User: Which surface of the target does this minibinder cover? The target is a cupin domain-containing protein from Streptomyces.

Target sequence: MAPTPRPGVLALLTELTGDLPPDRAGALWRLAEESRQLDANVVRLPAGGRIAGHVEPDLDVLLYVAEGGGVLELEGRPQDVVAGSVVWLPRGSRRALRAGPEGLVQLSVHRRRPGLAIKTAAATAEGGEAACLLDRVCTECGRLAAESDARYCSRCGEELPGR

Starting binder: GLYYRRDGNILSIKDDEDSDEIVQTIRFFIIEIVDESPDRRHYVVESQYGFLHLIIRDENTISLYSPETKKLYTLRRIKQ

Predicted starting complex, target first:
Amino acid sequence: MAPTPRPGVLALLTELTGDLPPDRAGALWRLAEESRQLDANVVRLPAGGRIAGHVEPDLDVLLYVAEGGGVLELEGRPQDVVAGSVVWLPRGSRRALRAGPEGLVQLSVHRRRPGLAIKTAAATAEGGEAACLLDRVCTECGRLAAESDARYCSRCGEELPGR
Amino acid sequence: GLYYRRDGNILSIKDDEDSDEIVQTIRFFIIEIVDESPDRRHYVVESQYGFLHLIIRDENTISLYSPETKKLYTLRRIKQ
């Protein structure tokens, strides 16, 4: 069981974004505390990267643009965002985001999401094919190991789960 | 078994291929491309259920993994 993060400073943006390839996209950091009441994520969009239009029906989201910028479409209305922008995305609103030529790094915060559990009890994750796949999925970056006997994630160096 | 139909950024899930009942709907968008080779595609998506790993195993089969619940599901595409 991974230890609970200590209260206090959990990450520095400059360390999260330093030395990254220019085309790196996706989650750079997320709040991992087990009893958390909030989800928080730092996400990078490379230049021209997009989050497709969608509606979030259940969660209010507060976004902070830490680096770069782009165009937010909110209810079909475009508006520019720049580093330092604080963005309010109420539940039920349609939003899309496109990074500009410098890319974009954002922090998003919202109430904790519950995770996926499909009600029918079919395909419970703890055995058989599910266990086989879980042994090869990196718990830090989510990559599936290319080799069935890999001990470590080739991207992040974390030891893969054993059987 | 579990079955799925994808319409853009929506997955509709059934537990009986022949039933009209959808047992789960997942709205998602891709936030990270982990692997996009022709015979294996692996994405991290954001959804109403948090981050999920969407693994396209072949043209008729996907897997969904939830780090939050530690559950992995394999689903077959609903045939037309």
């Amino acid at each position: 069981m991974a230890p609970t993060p200590r209260p206090g400073v959990l990450a520095l943006l400059t360390e999260l974004t330093g030395d990254l390839p220019p085309d790196r996209a996706g989650a750079l950091w997320r709040l991992a505390e087990e009893s958390r009441q909030l989800d928080a994520n730092v996400v990078r969009l490379p230049a021209g990267g997009r989050i497709a239009g969608h509606v979030e029906p259940d969660l209010d989201v507060l976004l902070y643009v830490a680096e770069g910028g782009g165009v937010l479409e909110l209810e079909g209305r475009p508006q520019d965002v720049v580093a330092g922008s604080v963005v309010w995305l109420p539940r039920g609103s349609r939003r899309a985001l496109r990074a500009g030529p410098e890319g974009l790094v954002q922090l998003s915060v919202h109430r904790r999401r519950p995770g996926l559990a499909i009600k029918t009890a079919a395909a419970t994750a703890e055995g058989g094919e599910a266990a086989c796949l879980l042994d090869r999925v990196c718990t830090e970056c989510g990559r599936l190991a290319a080799e069935s006997d890999a001990r470590y994630c080739s991207r992040c160096g974390e030891e893969l789960p054993g059987r | 078994g579990l079955y799925y139909r994808r319409d853009g950024n929506i997955l509709s899930i059934k537990d009986d291929e022949d039933s009209d009942e959808i047992v789960q709907t997942i709205r998602f968008f891709i936030i990270e491309i982990v692997d996009e080779s022709p015979d294996r595609r692996h994405y991290v998506v954001e959804s109403q259920y948090g981050f999920l790993h969407l693994i396209i195993r072949d043209e008729n089969t996907i897997s969904l993994y939830s780090p939050e619940t530690k559950k992995l599901y394999t689903l077959r595409r609903i045939k037309q």

Reply: The site is mostly loops, including the target's R112 to I118 and V137 to A146, with some strand and helix nearby. Every structure and effect described here is predicted by computer, not measured.

User: Each step makes swaps in the parent, the best binder so far. Are Y49->Q and Y73->L predicted to be tolerated without loss of affinity?

Reply: No, predicted affinity drops, and the start remains the parent. A binder loop and strand 7 each lose an aromatic ring, but neither design is placed reliably enough for contacts to explain the drop.

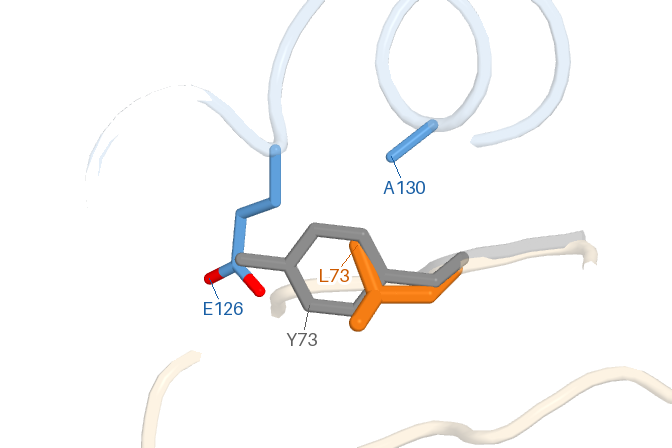
Y73->L near target E126 and A130, with the old side chain gray, the new one orange and target residues blue. In every panel, a dashed line is a polar contact in that particular model; only those that persist from model to model count as bonds in the text.

User: Is modelled binding lower or higher after V23->I and F51->I?

Reply: Neither; it is essentially the same, so the parent stays. Both positions, in strands 3 and 5, remain hydrophobic, and the binder's placement remains uncertain.

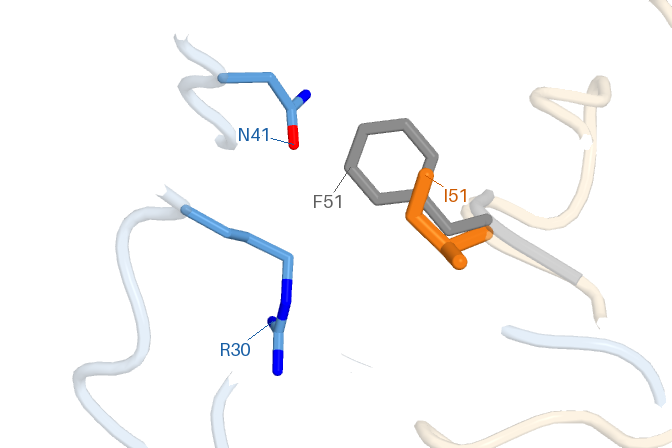
F51->I with target R30 and N41.

User: Briefly: V23->I, F51->I and K71->L, and predicted binding?

Reply: No real effect. Adding a lysine-to-leucine swap in strand 7 to the previous pair still leaves the binder without a settled position.

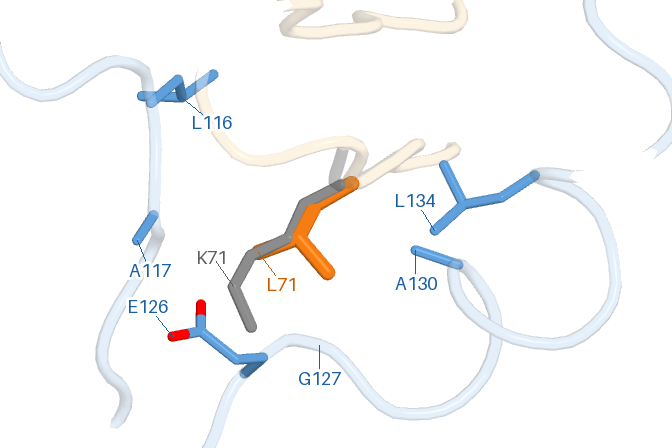
K71->L with target L116, A117, E126, G127, A130 and L134.

User: Classify D15->Y with V34->I: predicted to be affinity-enhancing, affinity-reducing or neutral?

Reply: Neutral. A loop trades a charge for a ring and strand 3 gains a little bulk, with no dependable interface to interpret.

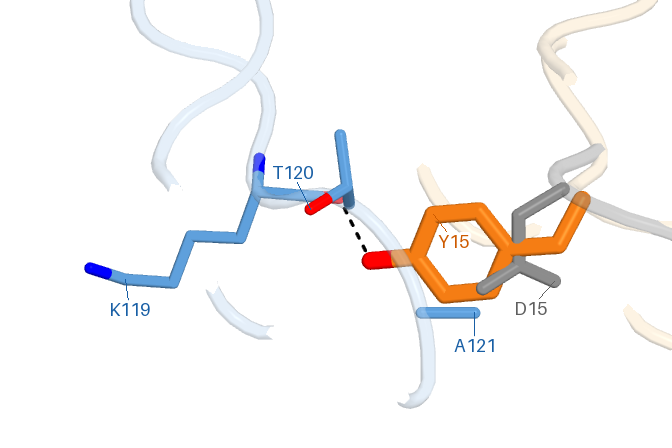
D15->Y with target K119, T120 and A121.

User: Is computed binding enhanced by I26->V and E32->L?

Reply: No, it is essentially unaltered. Strand 3 gets a smaller hydrophobic residue and loses an acid, and where it meets the target is still unresolved.

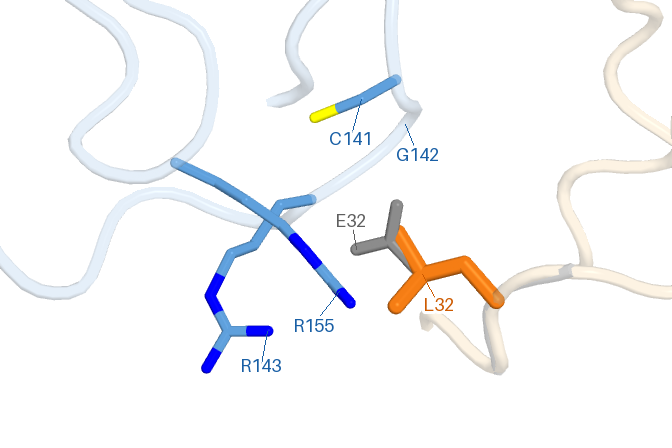
E32->L with target C141, G142, R143 and R155.

User: Are E32->D and R57->Q tolerated?

Reply: Yes, with predicted affinity about unchanged. The acid in strand 3 shortens and strand 5 loses a positive charge, but no clear docking emerges.

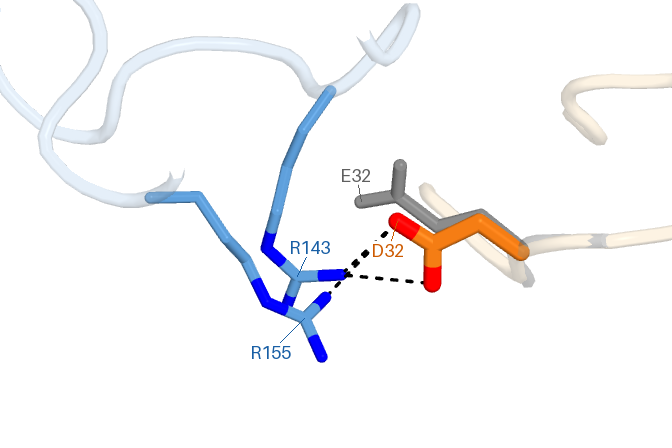
E32->D with target R143 and R155.

User: Is expected binding lower or higher after R40->F and F51->I?

Reply: Much the same. Strand 4 gains a ring in place of a charge while strand 5 loses one, and contacts cannot be assigned with confidence.

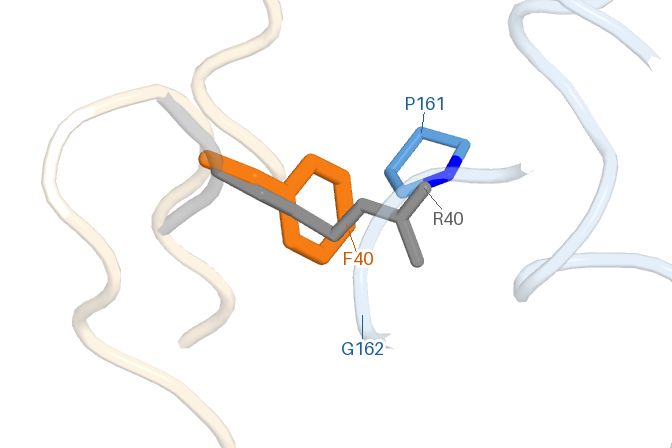
R40->F with target P161 and G162.

User: Briefly, what do V34->E and K71->D do to predicted binding?

Reply: Nothing appreciable, so the start is still the parent. This variant does have a defined position: E34, in strand 3, forms salt bridges with target R143 and R155, while D71 grazes target L116. Those complementary charges bring no overall gain here.

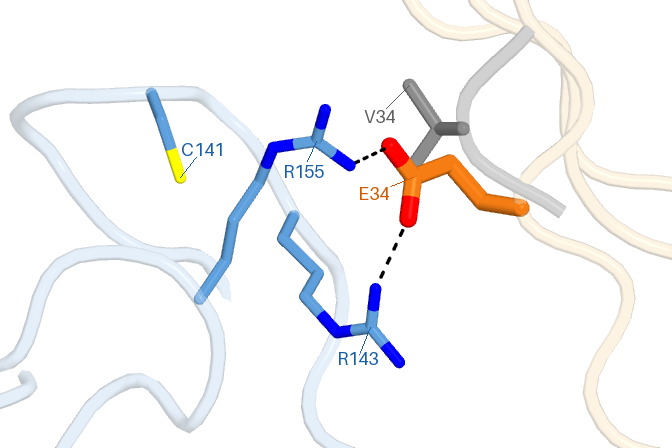
V34->E with target C141, R143 and R155.

User: How would you classify V44->E with S66->N?

Reply: Affinity-enhancing in the prediction, and it becomes the parent. The binder now has a defined placement, with E44 in strand 4 brushing target G26 and A27, and N66 in strand 6 just reaching target L116. Such light contacts hardly explain the gain, and neither swap can be credited alone.

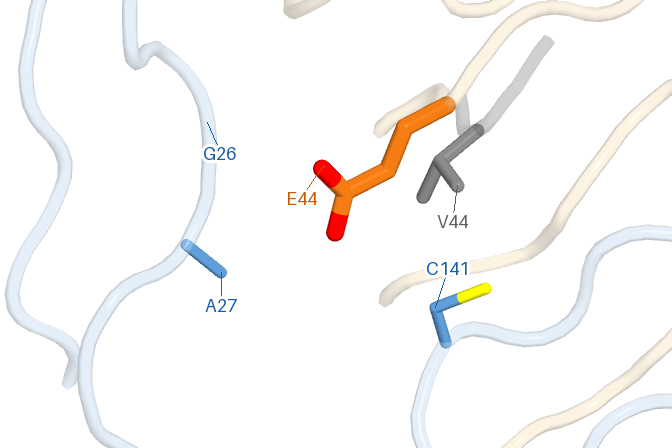
V44->E with target G26, A27 and C141.

User: Is modelled binding enhanced by F29->Y and N66->S?

Reply: Yes, greatly, and both carry forward. Y29, in strand 3, lies against target I51 and H54 as the phenylalanine does, keeping the ring and adding a hydroxyl. The restored S66 still only skims target L116.

The visible gains are elsewhere. Binder E46 rests against target R113, and binder T69 meets target G115 and hydrogen-bonds to the backbone of target L116. A close approach of two positive charges, binder R40 and target R143, disappears. Better overall seating may explain the result, though the two swaps' shares are unknown.

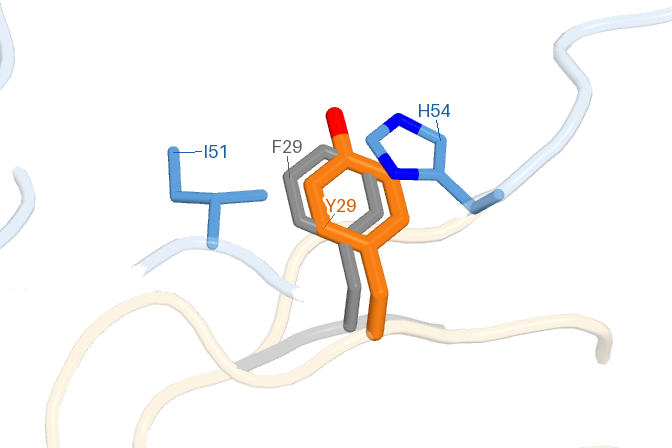
F29->Y with target I51 and H54.

User: Are Y29->F and I30->H tolerated without loss of predicted affinity?

Reply: No, much is lost, and the parent stays. F29 keeps target H54 but loses I51. Binder I30 lightly contacts target R50 and I51, whereas H30 grazes target A25, G26, L45 and R50. Despite new polar contacts elsewhere, binder L2 leaves target I118, binder I31 leaves target G26, and binder E44 loses its hydrogen bond to the backbone of target A27. With two swaps, the missing hydroxyl cannot take all the blame.

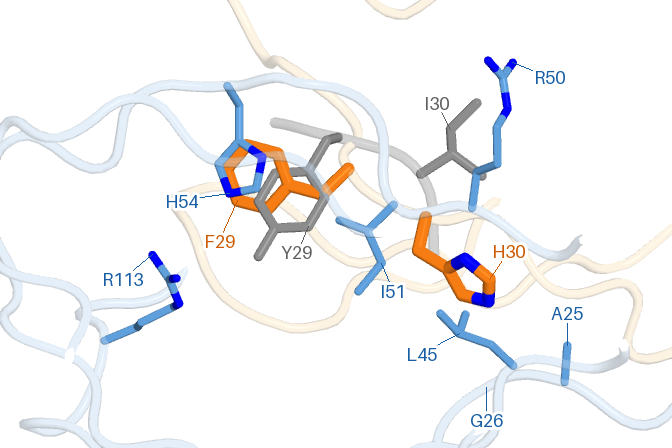
Y29->F and I30->H with target A25, G26, L45, R50, I51, H54 and R113.

User: Is computed binding lower or higher after Y49->I and R57->V?

Reply: Far lower, so neither is kept. In the parent, loop residue Y49 lies along target P114, G115 and L116, while R57 only brushes target L133. The variant has no reliable placement. A flat ring plausibly covers that proline and glycine stretch better than a branched chain, although the swap at 57 may contribute.

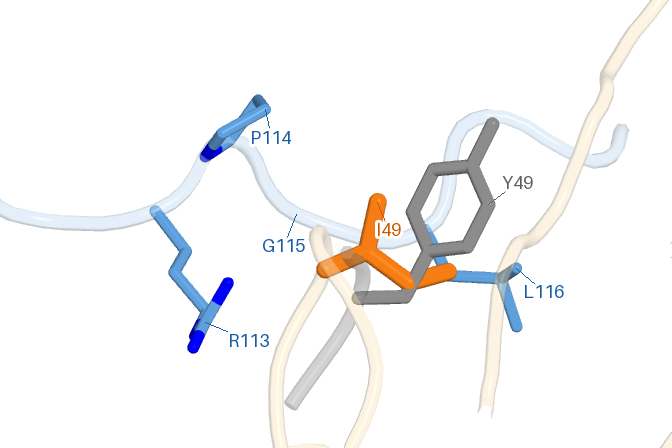
Y49->I with target R113, P114, G115 and L116.

User: Briefly: L2->Y plus D35->L, and predicted binding?

Reply: They impair it severely and are dropped. Position 2, in strand 1, contacts target I118 either way, and position 35, in strand 3, has no consistent partner, so local contacts don't explain the loss. Elsewhere, salt bridges appear, but binder I31 and H42 lose their packing against target G26 and R143, respectively, and binder E44 loses its bond to target A27.

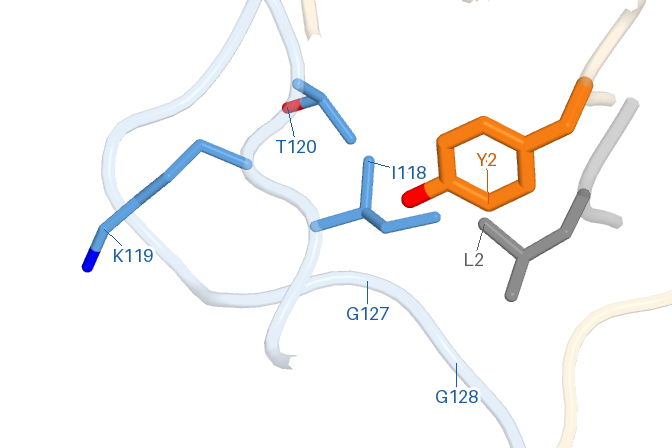
L2->Y with target I118, K119, T120, G127 and G128.

User: Classify the variant with I26->R and E68->D.

Reply: Strongly affinity-reducing, as modelled, and the parent stands. R26 still lies against target L116, and loop residue D68 retains the salt bridge to target R36. Elsewhere some contacts form, while packing is lost between binder E46 and target R113, and between binder F51 and target A27. A charge beside leucine or a shorter acid could be costly, but the contacts don't settle which.

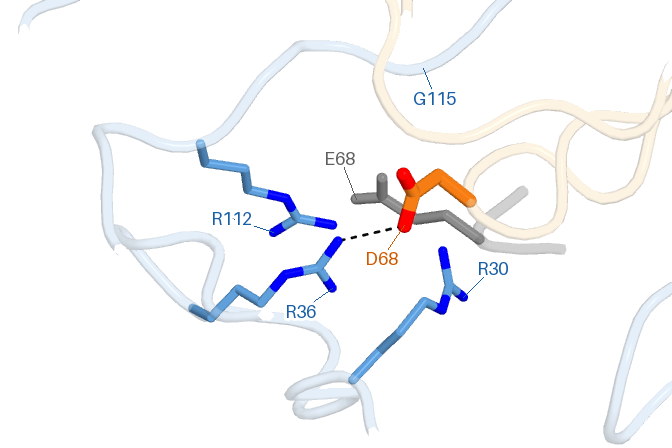
E68->D with target R30, R36, R112 and G115.

User: Is predicted binding enhanced by E46->D, Q48->N and K71->L?

Reply: Yes, and all three enter the parent. D46, in strand 4, keeps the salt bridge to target R113 without the glutamate's packing. Loop residue N48, like the glutamine, only skirts target R113 and P114. Where K71 grazes target L116, L71 nestles against target A117, and binder T69 adds packing against target L116.

Leucine may suit this nonpolar stretch once the binder is seated, which would fit its lack of effect in the earlier, unsettled design. Its contribution here is not isolated.

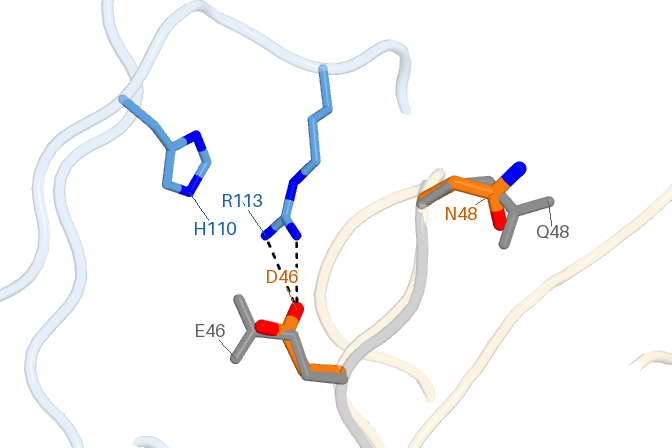
E46->D and Q48->N with target H110 and R113.

User: Are I26->W and E32->Q tolerated?

Reply: No, predicted affinity falls sharply, and the parent stays. W26 loses the isoleucine's contact with target L116. Q32 remains against target A25 and G26 and adds a hydrogen bond to the A25 backbone, but gives up the salt bridge to target R155. Binder Q24 also stops packing against target L116 and I118. Excess bulk, the missing charge or both may be responsible.

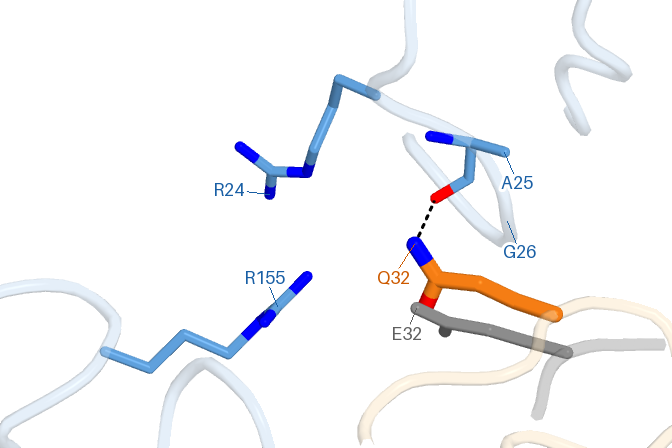
E32->Q with target R24, A25, G26 and R155.

User: Is expected binding lower or higher after Y29->D and E32->R?

Reply: Much lower, and neither is kept. The binder shifts on the target. D29 keeps target I51 and hydrogen-bonds to the backbone of target A52, but loses H54. R32 still meets target A25 and G26, yet trades the bridge to target R155 for a likely repulsion from target R24. An acid at 32 seems useful in the seated binder, although the early step that removes it shows no cost.

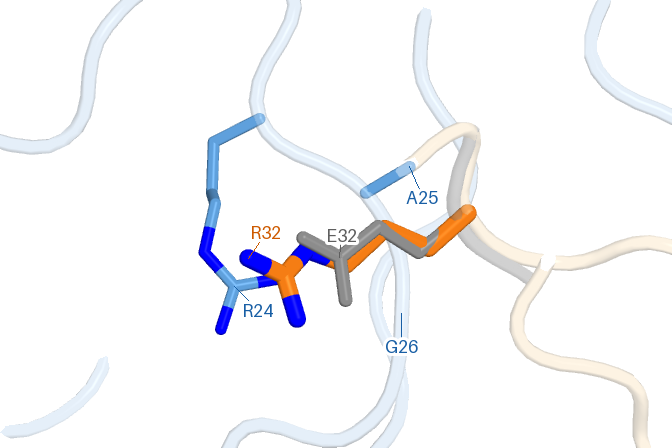
E32->R with target R24, A25 and G26.

User: Briefly: Q24->F with Y29->D, and computed binding?

Reply: They impair it greatly, leaving the parent in place. In the parent's strand 3, Q24 rests against target L116 and I118, and Y29 against target I51 and H54. The variant cannot be placed with confidence. Both variants carrying D29 fare badly, suggesting that the ring matters, though each includes another swap.

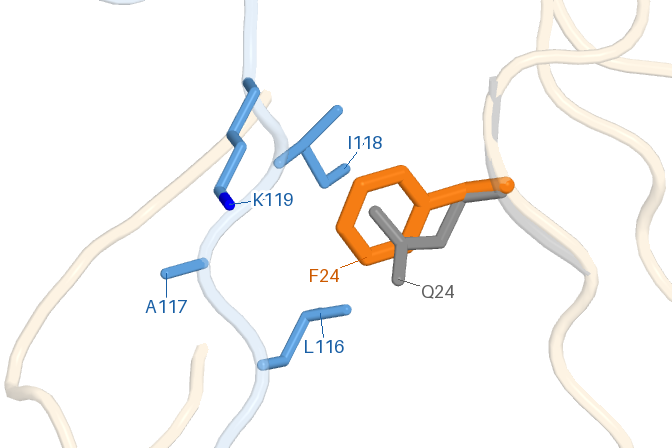
Q24->F with target L116, A117, I118 and K119.

User: Which design is best overall?

Reply: The one carrying F29->Y, V44->E, E46->D, Q48->N and K71->L, with the original serine at 66. It is predicted to bind far better than the start, through a confidently modelled interface.

Final binder: GLYYRRDGNILSIKDDEDSDEIVQTIRFYIIEIVDESPDRRHYEVDSNYGFLHLIIRDENTISLYSPETKLLYTLRRIKQ

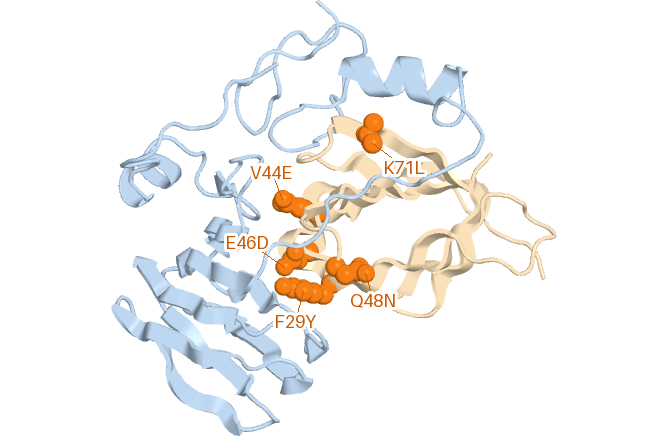
The whole final complex, with the target pale blue, the binder pale orange and side chains that differ from the start as orange spheres.

User: What does this target want from a binder?

Reply: The predictions favor largely nonpolar cover for the target's P114 to I118 loop, supplied by binder L2, I13, I26, L52 and L71, the rings of Y49 and Y73, and the uncharged Q24 and T69. Rings also serve at binder 29, against target I51 and H54, and at binder 51, against target A27, N41 and V43. Binder L72 covers target L133 and L134.

They also favor complementary charges: acids at binder 32, 46 and 68 facing target R155, R113 and R36, respectively, and binder R27 facing target D58. Binder E44, H42 and H53 hydrogen-bond to the target backbone at A27, G142 and C141.

Because the swaps come in groups, the cautions are inferences. Avoid losing the rings at binder 29 and 49, adding charge or bulk at 26, neutralizing or reversing the acid at 32, or introducing rings at 2 and 24. New polar contacts alone are no guarantee: several variants gain them while losing packing, and their predicted binding is far weaker.